A tyrosine on one strand of a bacterial TfoX N-terminal domain-containing protein marks the site studied here, alongside nonpolar side chains and a histidine-bearing loop. The binder was a three-helix miniprotein of 69 residues. All structures and effects on binding described below were computed, and none was measured.

Target sequence: MTGSTDGTYAASLARFEALVASTPGVERKGATMPYTSLHGHMFSFLTKEGTLALRLPAGTREAFLTKYKTRLCEQHGHVMVEYVVVPSAILARPAALRPYFEASVAYVRSLPPKATTRPAKKTAAKKTAAKKTAAKKTAAKKTAAKKTTAKKR

Starting binder: SEERRKRIKESMELFMKLVEKAIEKIENGEDDDEIESILFEMQPIYYFFKDQGEEEAVRISAKYLKQLQ

Computed backbone of the complex, before any changes:
């Protein structure tokens, strides 16, 4: 719970979007959770509570934590390594935040791009149906074996 | 370390819920950035498993992150 009138989700979203829009080569992604990424590396996102989390390199991260008396971001009870919580008062001050946002962009641009490993679009439904058919054949084979054992002698 | 084992179990349950959510979005043909967003929610859990030295949880979570990437 924020105690600031500028802490509403709508205000935080507008500030995040303005920050991203003023940053060349970066676009705001995500319909559900607003975020940014470059070459498969996320570097900022807005929580459901309207809190901006920002990924920073180690030295800059330490400086940010100390200067703004803030903490590493946690999601679902897990520390998001390299991400700082940006206090709402700092999100409201684009001049103060901009050098850190630019440092974040430069940081993830320096990382090796991630390659996509997801399968290409395919007719996976046919493979699933074939697997089910094979399972039913096994059951039918057991039934046939039962009839064979009805032989006397 | 009872609390540690409980936290690892709960973290794997959460991770698998995120996997199911990502698969549903892929099957529904949703935008790639919605799937990418879930991958980013999964990553901190993977790093938690690494930090805890949980070899099997690391292997499972790394496999899904790679497959859904």
């Amino acid at each position: 719970m924020t105690g600031s009138t500028d802490g509403t989700y709508a205000a935080s979203l507008a500030r995040f979007e303005a920050l991203v829009a003023s940053t060349p080569g970066v676009e705001r992604k995500g319909a559900t959770m607003p975020y940014t990424s470059l070459h498969g590396h996320m570097f900022s996102f807005l929580t459901k509570e309207g809190t901006l989390a920002l990924r920073l390199p180690a030295g800059t991260r330490e400086a940010f934590l100390t200067k703004y008396k803030t903490r590493l971001c946690e999601q679902h009870g897990h520390v998001m390594v390299e991400y700082v919580v940006v206090p709402s008062a700092i999100l409201a001050r684009p001049a103060a935040l901009r050098p850190y946002f630019e440092a974040s962009v430069a940081y993830v641009r320096s990382l090796p791009p991630k390659a996509t490993t997801r399968p290409a679009k395919k007719t996976a439904a046919k493979k699933t149906a074939a697997k089910k058919t094979a399972a039913k054949k096994t059951a039918a084979k057991k039934t046939a074996a039962k009839k064979t054992t009805a032989k006397k002698r | 370390s009872e609390e540690r084992r409980k936290r690892i179990k709960e973290s794997m349950e959460l991770f698998m819920k995120l996997v199911e959510k990502a698969i549903e979005k892929i099957e529904n043909g949703e935008d790639d950035d919605e799937i990418e967003s879930i991958l980013f929610e999964m990553q901190p859990i993977y790093y938690f498993f690494k930090d805890q030295g949980e070899e099997e949880a690391v292997r499972i979570s790394a496999k899904y992150l790679k497959q859904l990437q």

At the start, the binder's second helix set Asp33, Glu36 and Phe40 against that tyrosine, Tyr35. Its first helix reached the target loop carrying His76 and His78, and its C-terminal end lay beside target Arg118.

## Trial 1: Pro44Ile

Binder Pro44, in the second helix, rested against target Met80. Changing it to isoleucine was predicted to be severely damaging. No reliable bound arrangement emerged, so there were no new contacts to explain the loss, and proline stayed.

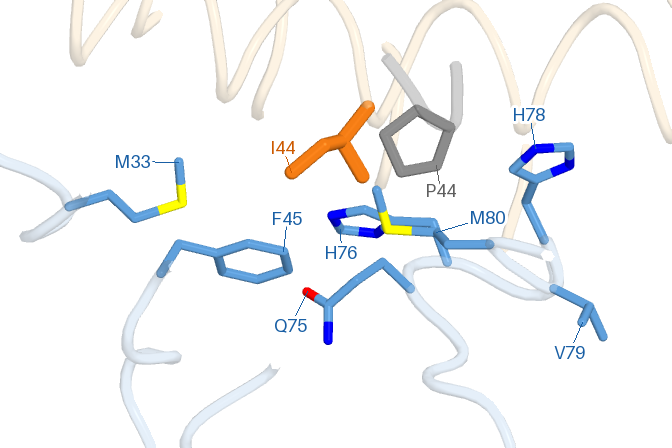
Pro44Ile near target Gln75, His76, His78 and Met80, with the old side chain gray, the new one orange and target residues blue. Dashes in these pictures mark polar contacts in a single prediction; the description keeps to bonds found in a majority of the models.

## Trial 2: Phe40Leu and Gln69Lys

Binder Phe40 lay against target Tyr35, Ser37 and Met42, while the terminal Gln69 touched target Lys114 and hydrogen-bonded with Ala115 and Arg118. With both changed, predicted affinity decreased sharply, and the pair was dropped. The binder could not be placed with confidence. Losing the broad aromatic ring may have mattered, as may putting a lysine beside basic target residues.

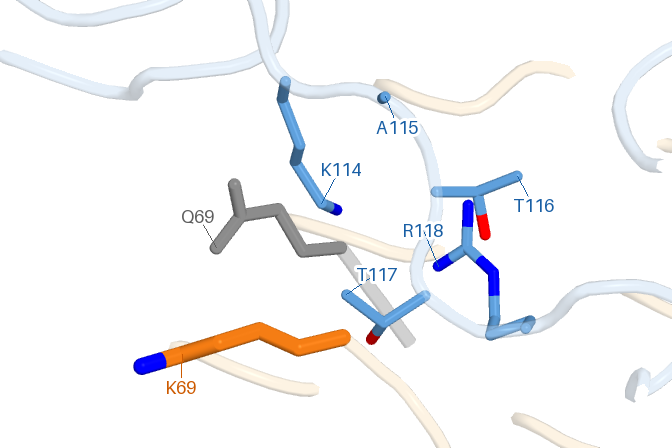
Gln69Lys beside the target stretch from Lys114 to Arg118.

## Trial 3: Gln67Leu

In the third helix, binder Gln67 only grazed target Thr117 and Arg118. Leucine was predicted to be tolerated, but was not kept. It made the same glancing contact, suggesting that neither side chain contributed much.

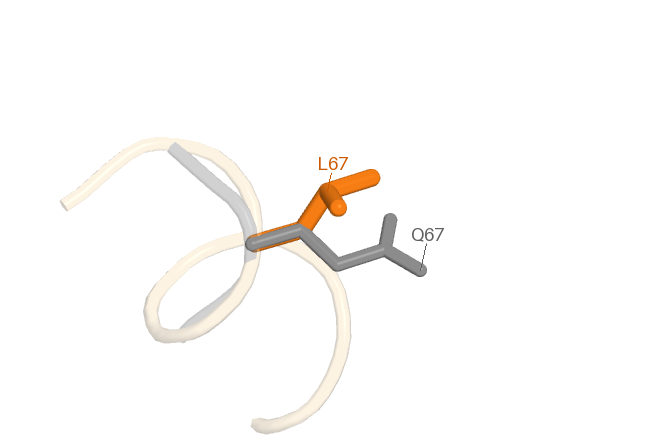
Gln67Leu, with the earlier binder overlaid on the new pose and no target residue near enough to show.

## Trial 4: Leu14Phe, Phe40Trp and Lys66Leu

Binder Leu14, in the first helix, touched target His76; Phe40 covered target Tyr35, Ser37 and Met42; and the backbone of Lys66, in the third helix, bonded to target Thr117. Predicted affinity decreased, and the changes were discarded.

Phe14 still met His76, and Leu66 kept the backbone bond while leaning on Thr117. Trp40 left Tyr35 and Ser37 to lie against target Met33, Met42, Phe45 and Gln75, and binder Gln69 lost its bond to Arg118. The larger ring may have fitted less well, although it was not tested alone.

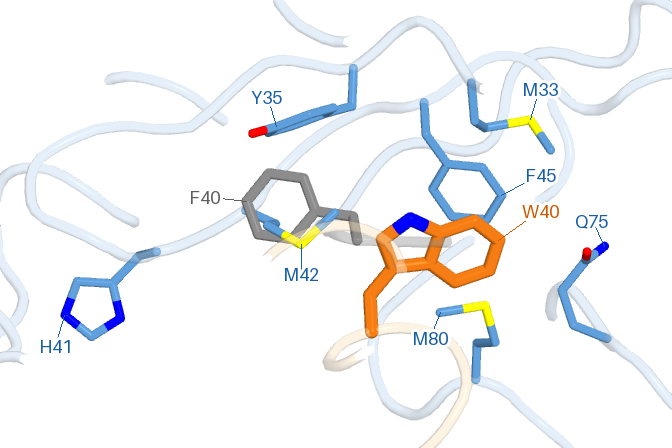
Phe40Trp among target Met33, Tyr35, Met42, Phe45 and Gln75.

## Trial 5: Glu20Arg, Phe48Ser and Glu55Lys

Binder Phe48, in the second helix, pressed on target His78, whereas Glu20 and Glu55, in the first and third, had no lasting target contact. The combination was predicted to be advantageous and became the best design so far.

Ser48 hydrogen-bonded to the backbone of target His76, while Arg20 and Lys55 stayed clear of the interface. The binder shifted, bringing its Glu41 onto target Met33 and its Pro44 onto Gln75 and His76, as its first helix loosened from the histidine loop. A small hydroxyl side chain plausibly let the second helix settle against that loop, though the charge reversals may also have contributed.

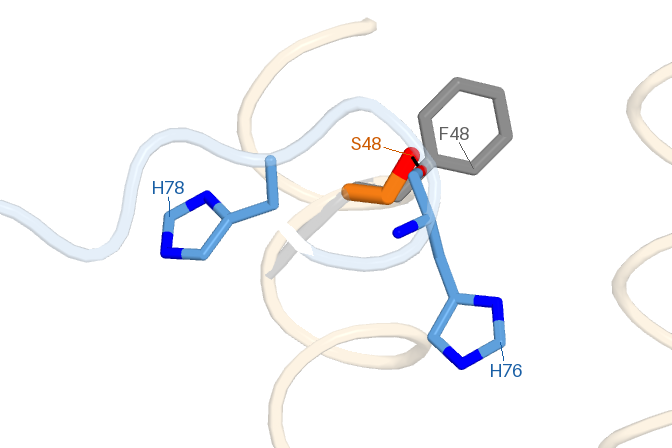
Phe48Ser beside target His76 and His78, with the earlier binder overlaid on the new pose.

## Trial 6: Leu14Asn, Tyr64Asp and Leu68Gln

Binder Leu14 now only brushed target His76. In the third helix, Tyr64 had no stable target partner and Leu68 bonded through its backbone to target Arg118. A large decrease in predicted affinity ruled out this set.

None of the new residues held the target. The binder moved, and its Glu36 lost a salt bridge to target Lys29 and a hydrogen bond to target Ser37. Replacing large, mostly nonpolar side chains with polar ones may have weakened the packing between the binder's helices.

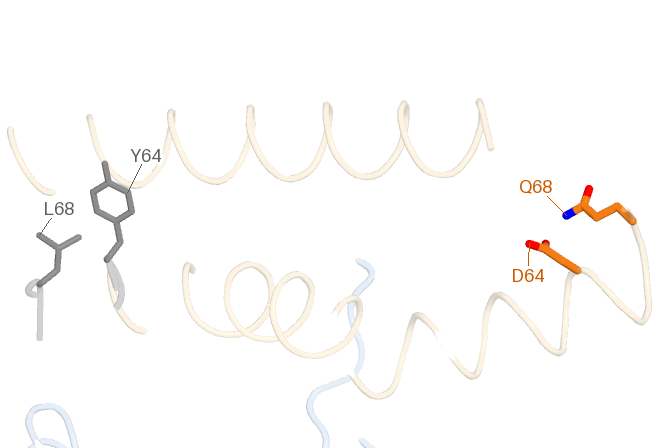
Leu68Gln and Tyr64Asp, with the earlier binder overlaid on the new pose and no target residue in range.

## Trial 7: Pro44Ile

In the best design so far, binder Pro44 lay against target Gln75 and His76. Isoleucine in this setting was predicted to be highly damaging and was not adopted. As in the first trial, the complex was too uncertain to reveal why.

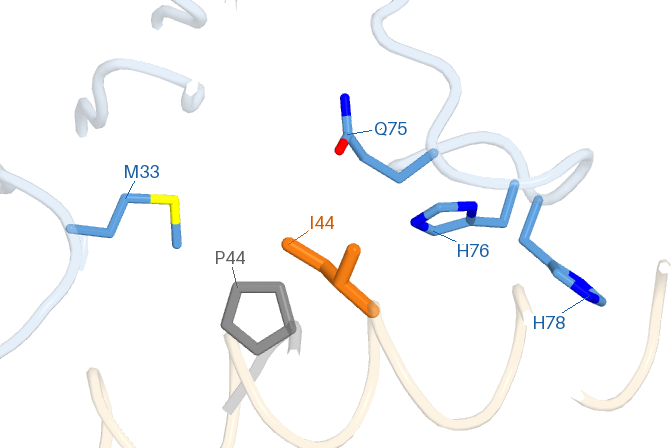
Pro44Ile near target Met33, Gln75, His76 and His78.

## Trial 8: Lys21Arg

Binder Lys21, in the first helix, made no persistent contact with the target. Predicted affinity increased with arginine, which was carried forward. Arg21 found no steady partner either, but the binder repositioned and the backbone of its Gln69 bonded to target Thr117. The contacts offered no direct explanation for the gain.

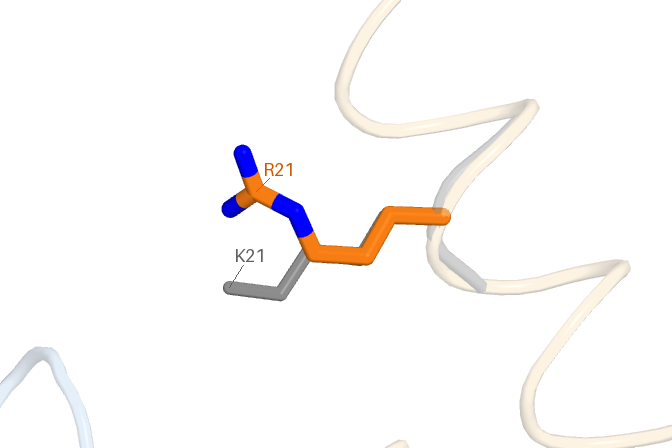
Lys21Arg, with the earlier binder overlaid on the new pose and no target residue close enough to draw.

## Trial 9: Ser37Ala and Pro44Ile

Along the second helix, binder Ser37 touched target Tyr35, and Pro44 touched Gln75 and His76. Together the changes increased predicted affinity, and both were kept.

Ala37 remained on Tyr35, while Ile44 spread across target Gln75, His76, His78 and Met80. As the binder shifted, its Phe40 left target Tyr35 and Ser37 and gained Phe45. Isoleucine offers more nonpolar surface than proline and restores a backbone amide hydrogen to the helix. Yet it had twice fared badly alone, so any benefit apparently depended on its setting, perhaps on Ala37, Arg21 or the altered pose.

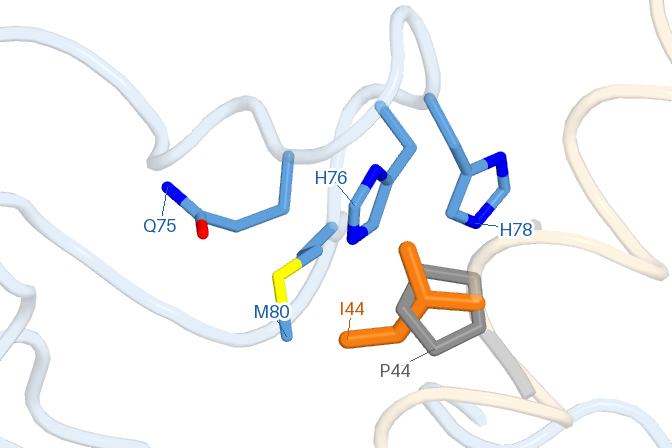
Pro44Ile with target Gln75, His76, His78 and Met80, the earlier binder overlaid on the new pose.

## Trial 10: Ala37Gly, Lys63His and Leu68Asn

Binder Ala37 sat on target Tyr35, Lys63 in the third helix had no regular target contact, and the Leu68 backbone bonded to target Arg118. These changes were predicted to be strongly damaging and were set aside.

Gly37 only skimmed the target, Asn68 lost the Arg118 bond, and binder Glu41 let go of target His76. Glycine and asparagine both tend to destabilize helices, which may have unsettled the binding face. As in trial 6, a polar residue at position 68 accompanied a large loss without being isolated as its cause.

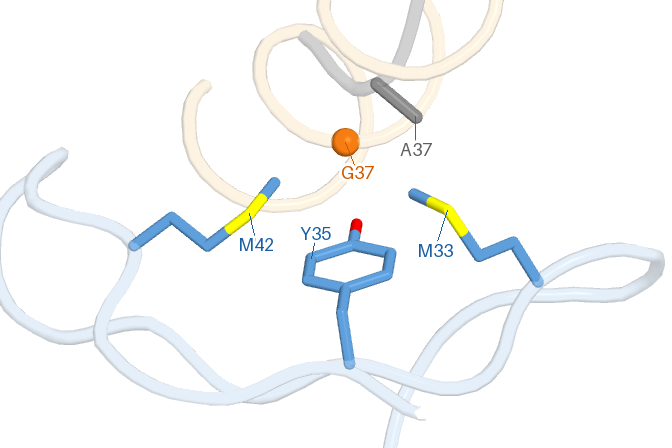
Ala37Gly beside target Met33, Tyr35 and Met42.

## Trial 11: Ser11Leu, Glu24Ser and Asp32Glu

Binder Ser11 and Glu24, in the first helix, lacked steady target contacts, and Asp32, in the second, lay against target Arg118. Predicted affinity increased, making this the best design so far.

Leu11 reached target His76, Glu32 lay against target Lys122, and Ser24 remained free. In the adjusted pose, binder Glu34 bonded to target Thr32 and Glu36 regained its salt bridge with Lys29. Leucine covering the histidine ring and better-placed carboxylates were both plausible contributors.

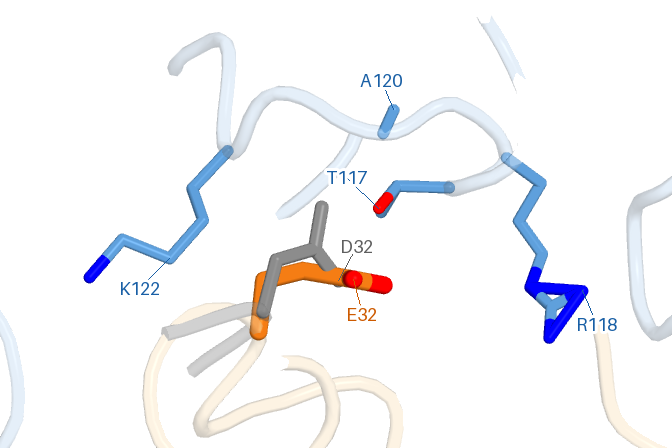
Asp32Glu near target Arg118 and Lys122, with the earlier binder overlaid on the new pose.

## Trial 12: Leu14Thr

Binder Leu14 was in marginal contact with target His76. Threonine left predicted affinity essentially unchanged, and leucine was retained. The contact stayed marginal, suggesting that this design did not need a large nonpolar residue there.

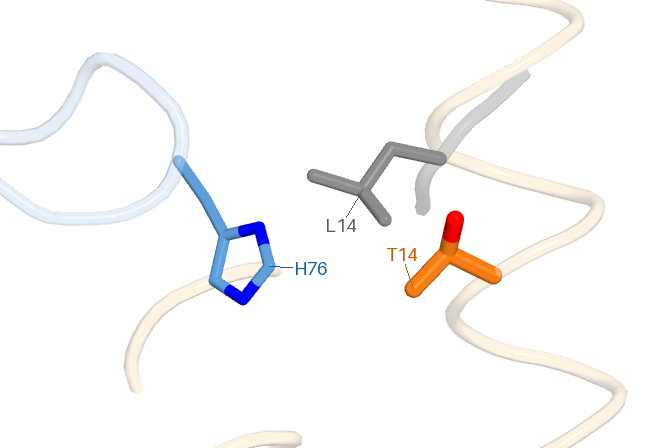
Leu14Thr beside target His76.

## Trial 13: Arg21Ala and Ile23Phe

In the first helix, binder Arg21 just reached target Thr32, and Ile23 had no lasting target partner. The pair was predicted to be tolerated but was not carried forward. Neither new residue engaged the target, although the binder moved and its Gln69 formed a bond with target Arg118, backbone to backbone. Despite its earlier benefit, Arg21 seemed replaceable here.

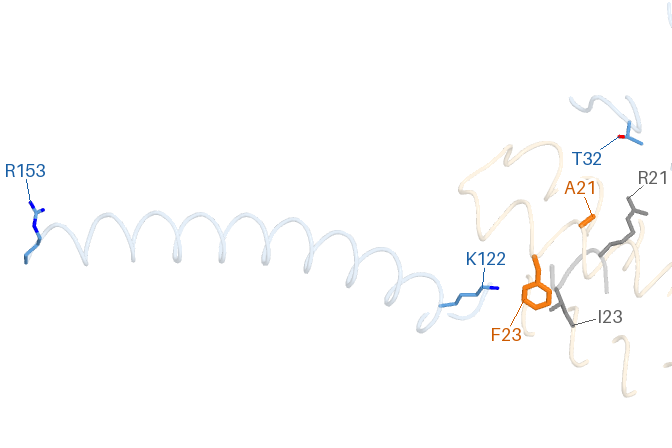
Ile23Phe and Arg21Ala, with target Thr32, Lys122 and Arg153.

## Trial 14: Glu30Asp, Glu41Ser and Ile44Thr

Binder Glu30 lay in a loop without stable target contact. Glu41 both rested on and hydrogen-bonded to target His76, and Ile44 spanned Gln75, His76, His78 and Met80. The changes decreased predicted affinity and were rejected.

Asp30 stayed unengaged, Ser41 lost His76, Thr44 no longer reached Met80, and binder Asp33 ceased to pack against target Tyr35. The shorter side chains at 41 and 44 probably covered the histidine loop less completely, though their effects could not be separated.

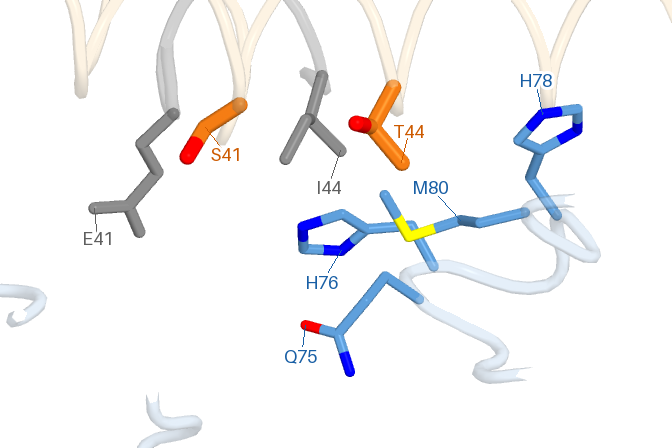
Ile44Thr and Glu41Ser facing target Gln75, His76, His78 and Met80.

## Trial 15: Ala37Ser and Ala57Gly

Binder Ala37 touched target Tyr35, while Ala57, in the third helix, had no consistent target contact. Predicted affinity held about level, and both alanines stayed. Serine met Tyr35 as alanine had, implying that Ile44 did not require Ala37, at least by this stage.

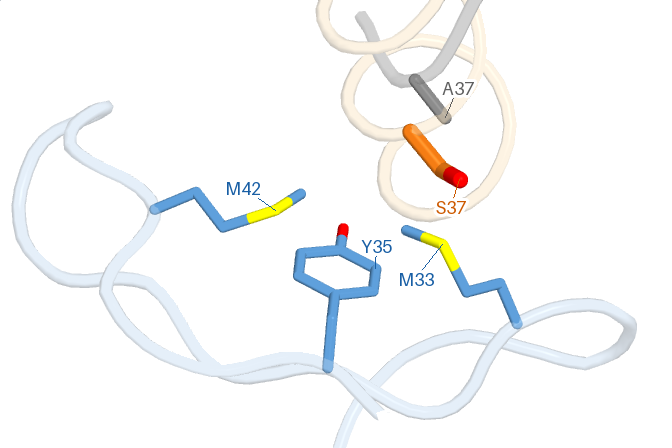
Ala37Ser beside target Met33, Tyr35 and Met42.

## Trial 16: Lys25Leu

Binder Lys25, in the first helix, lay outside the interface. Leucine was predicted to be tolerated, with no gain to carry forward. Binder Gln69 added a backbone bond to target Thr117, but Leu25 itself stayed off the target, probably explaining the neutral result.

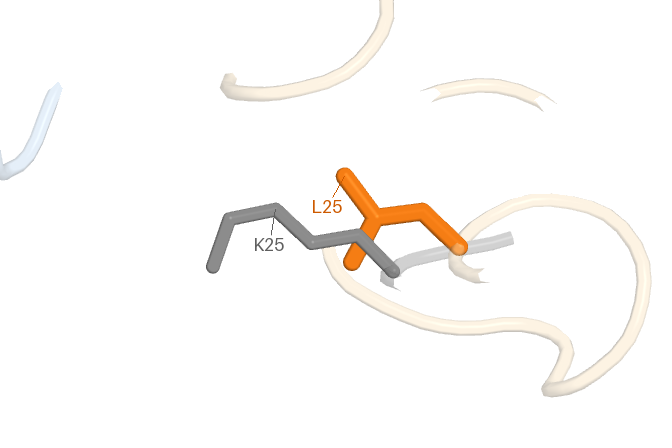
Lys25Leu, with no target residue near enough to appear.

## The resulting design

The best design overall came from trial 11 and carried Ser11Leu, Glu20Arg, Lys21Arg, Glu24Ser, Asp32Glu, Ser37Ala, Pro44Ile, Phe48Ser and Glu55Lys. Its predicted affinity was far above that of the start, and its interface was modelled with confidence.

Final binder: SEERRKRIKELMELFMKLVRRAISKIENGEDEDEIEAILFEMQIIYYSFKDQGEKEAVRISAKYLKQLQ

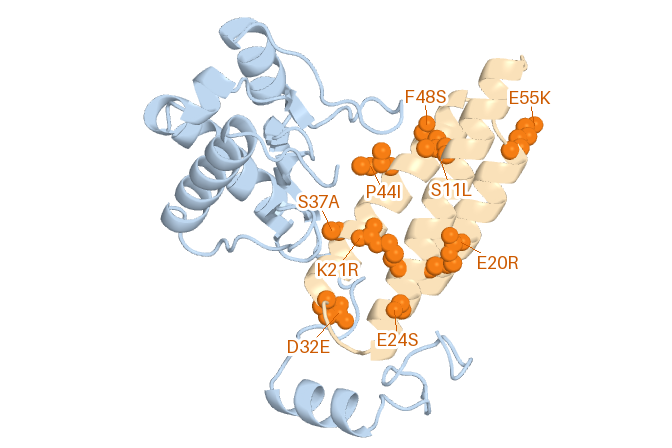
The final complex, with the target pale blue, the binder pale orange and side chains that differ from the start as orange spheres.

The predictions favor a binder whose second helix carries the interface. Near target Tyr35, the modelled contacts rely on acidic residues, none of them varied here: binder Asp33 against Lys29 and Tyr35, Glu34 bonded to Ala31 and Thr32, and Glu36 paired with Lys29 and bonded to target Tyr35 and Ser37. Alanine or serine suits binder position 37, over the tyrosine, and phenylalanine suits position 40, among target Met42, Phe45, Met80 and Tyr83.

At the histidine loop, the predictions favor mixing nonpolar cover with hydrogen bonds. Binder Leu11, Ile44 and Ile45 surround target His76, with Glu41 bonding to it and a small Ser48 to its backbone, while binder Tyr47 and Asp51 engage target His78. In the third helix, the Leu68 backbone holds target Arg118.

They argue against leucine or tryptophan at binder position 40, glycine at 37, short polar residues at 41 and 44, and polar replacements for Leu68, although each warning comes from combined changes. Isoleucine at 44 calls for particular care, since it was predicted to be severely damaging in two earlier designs and was favored only in the company of other changes.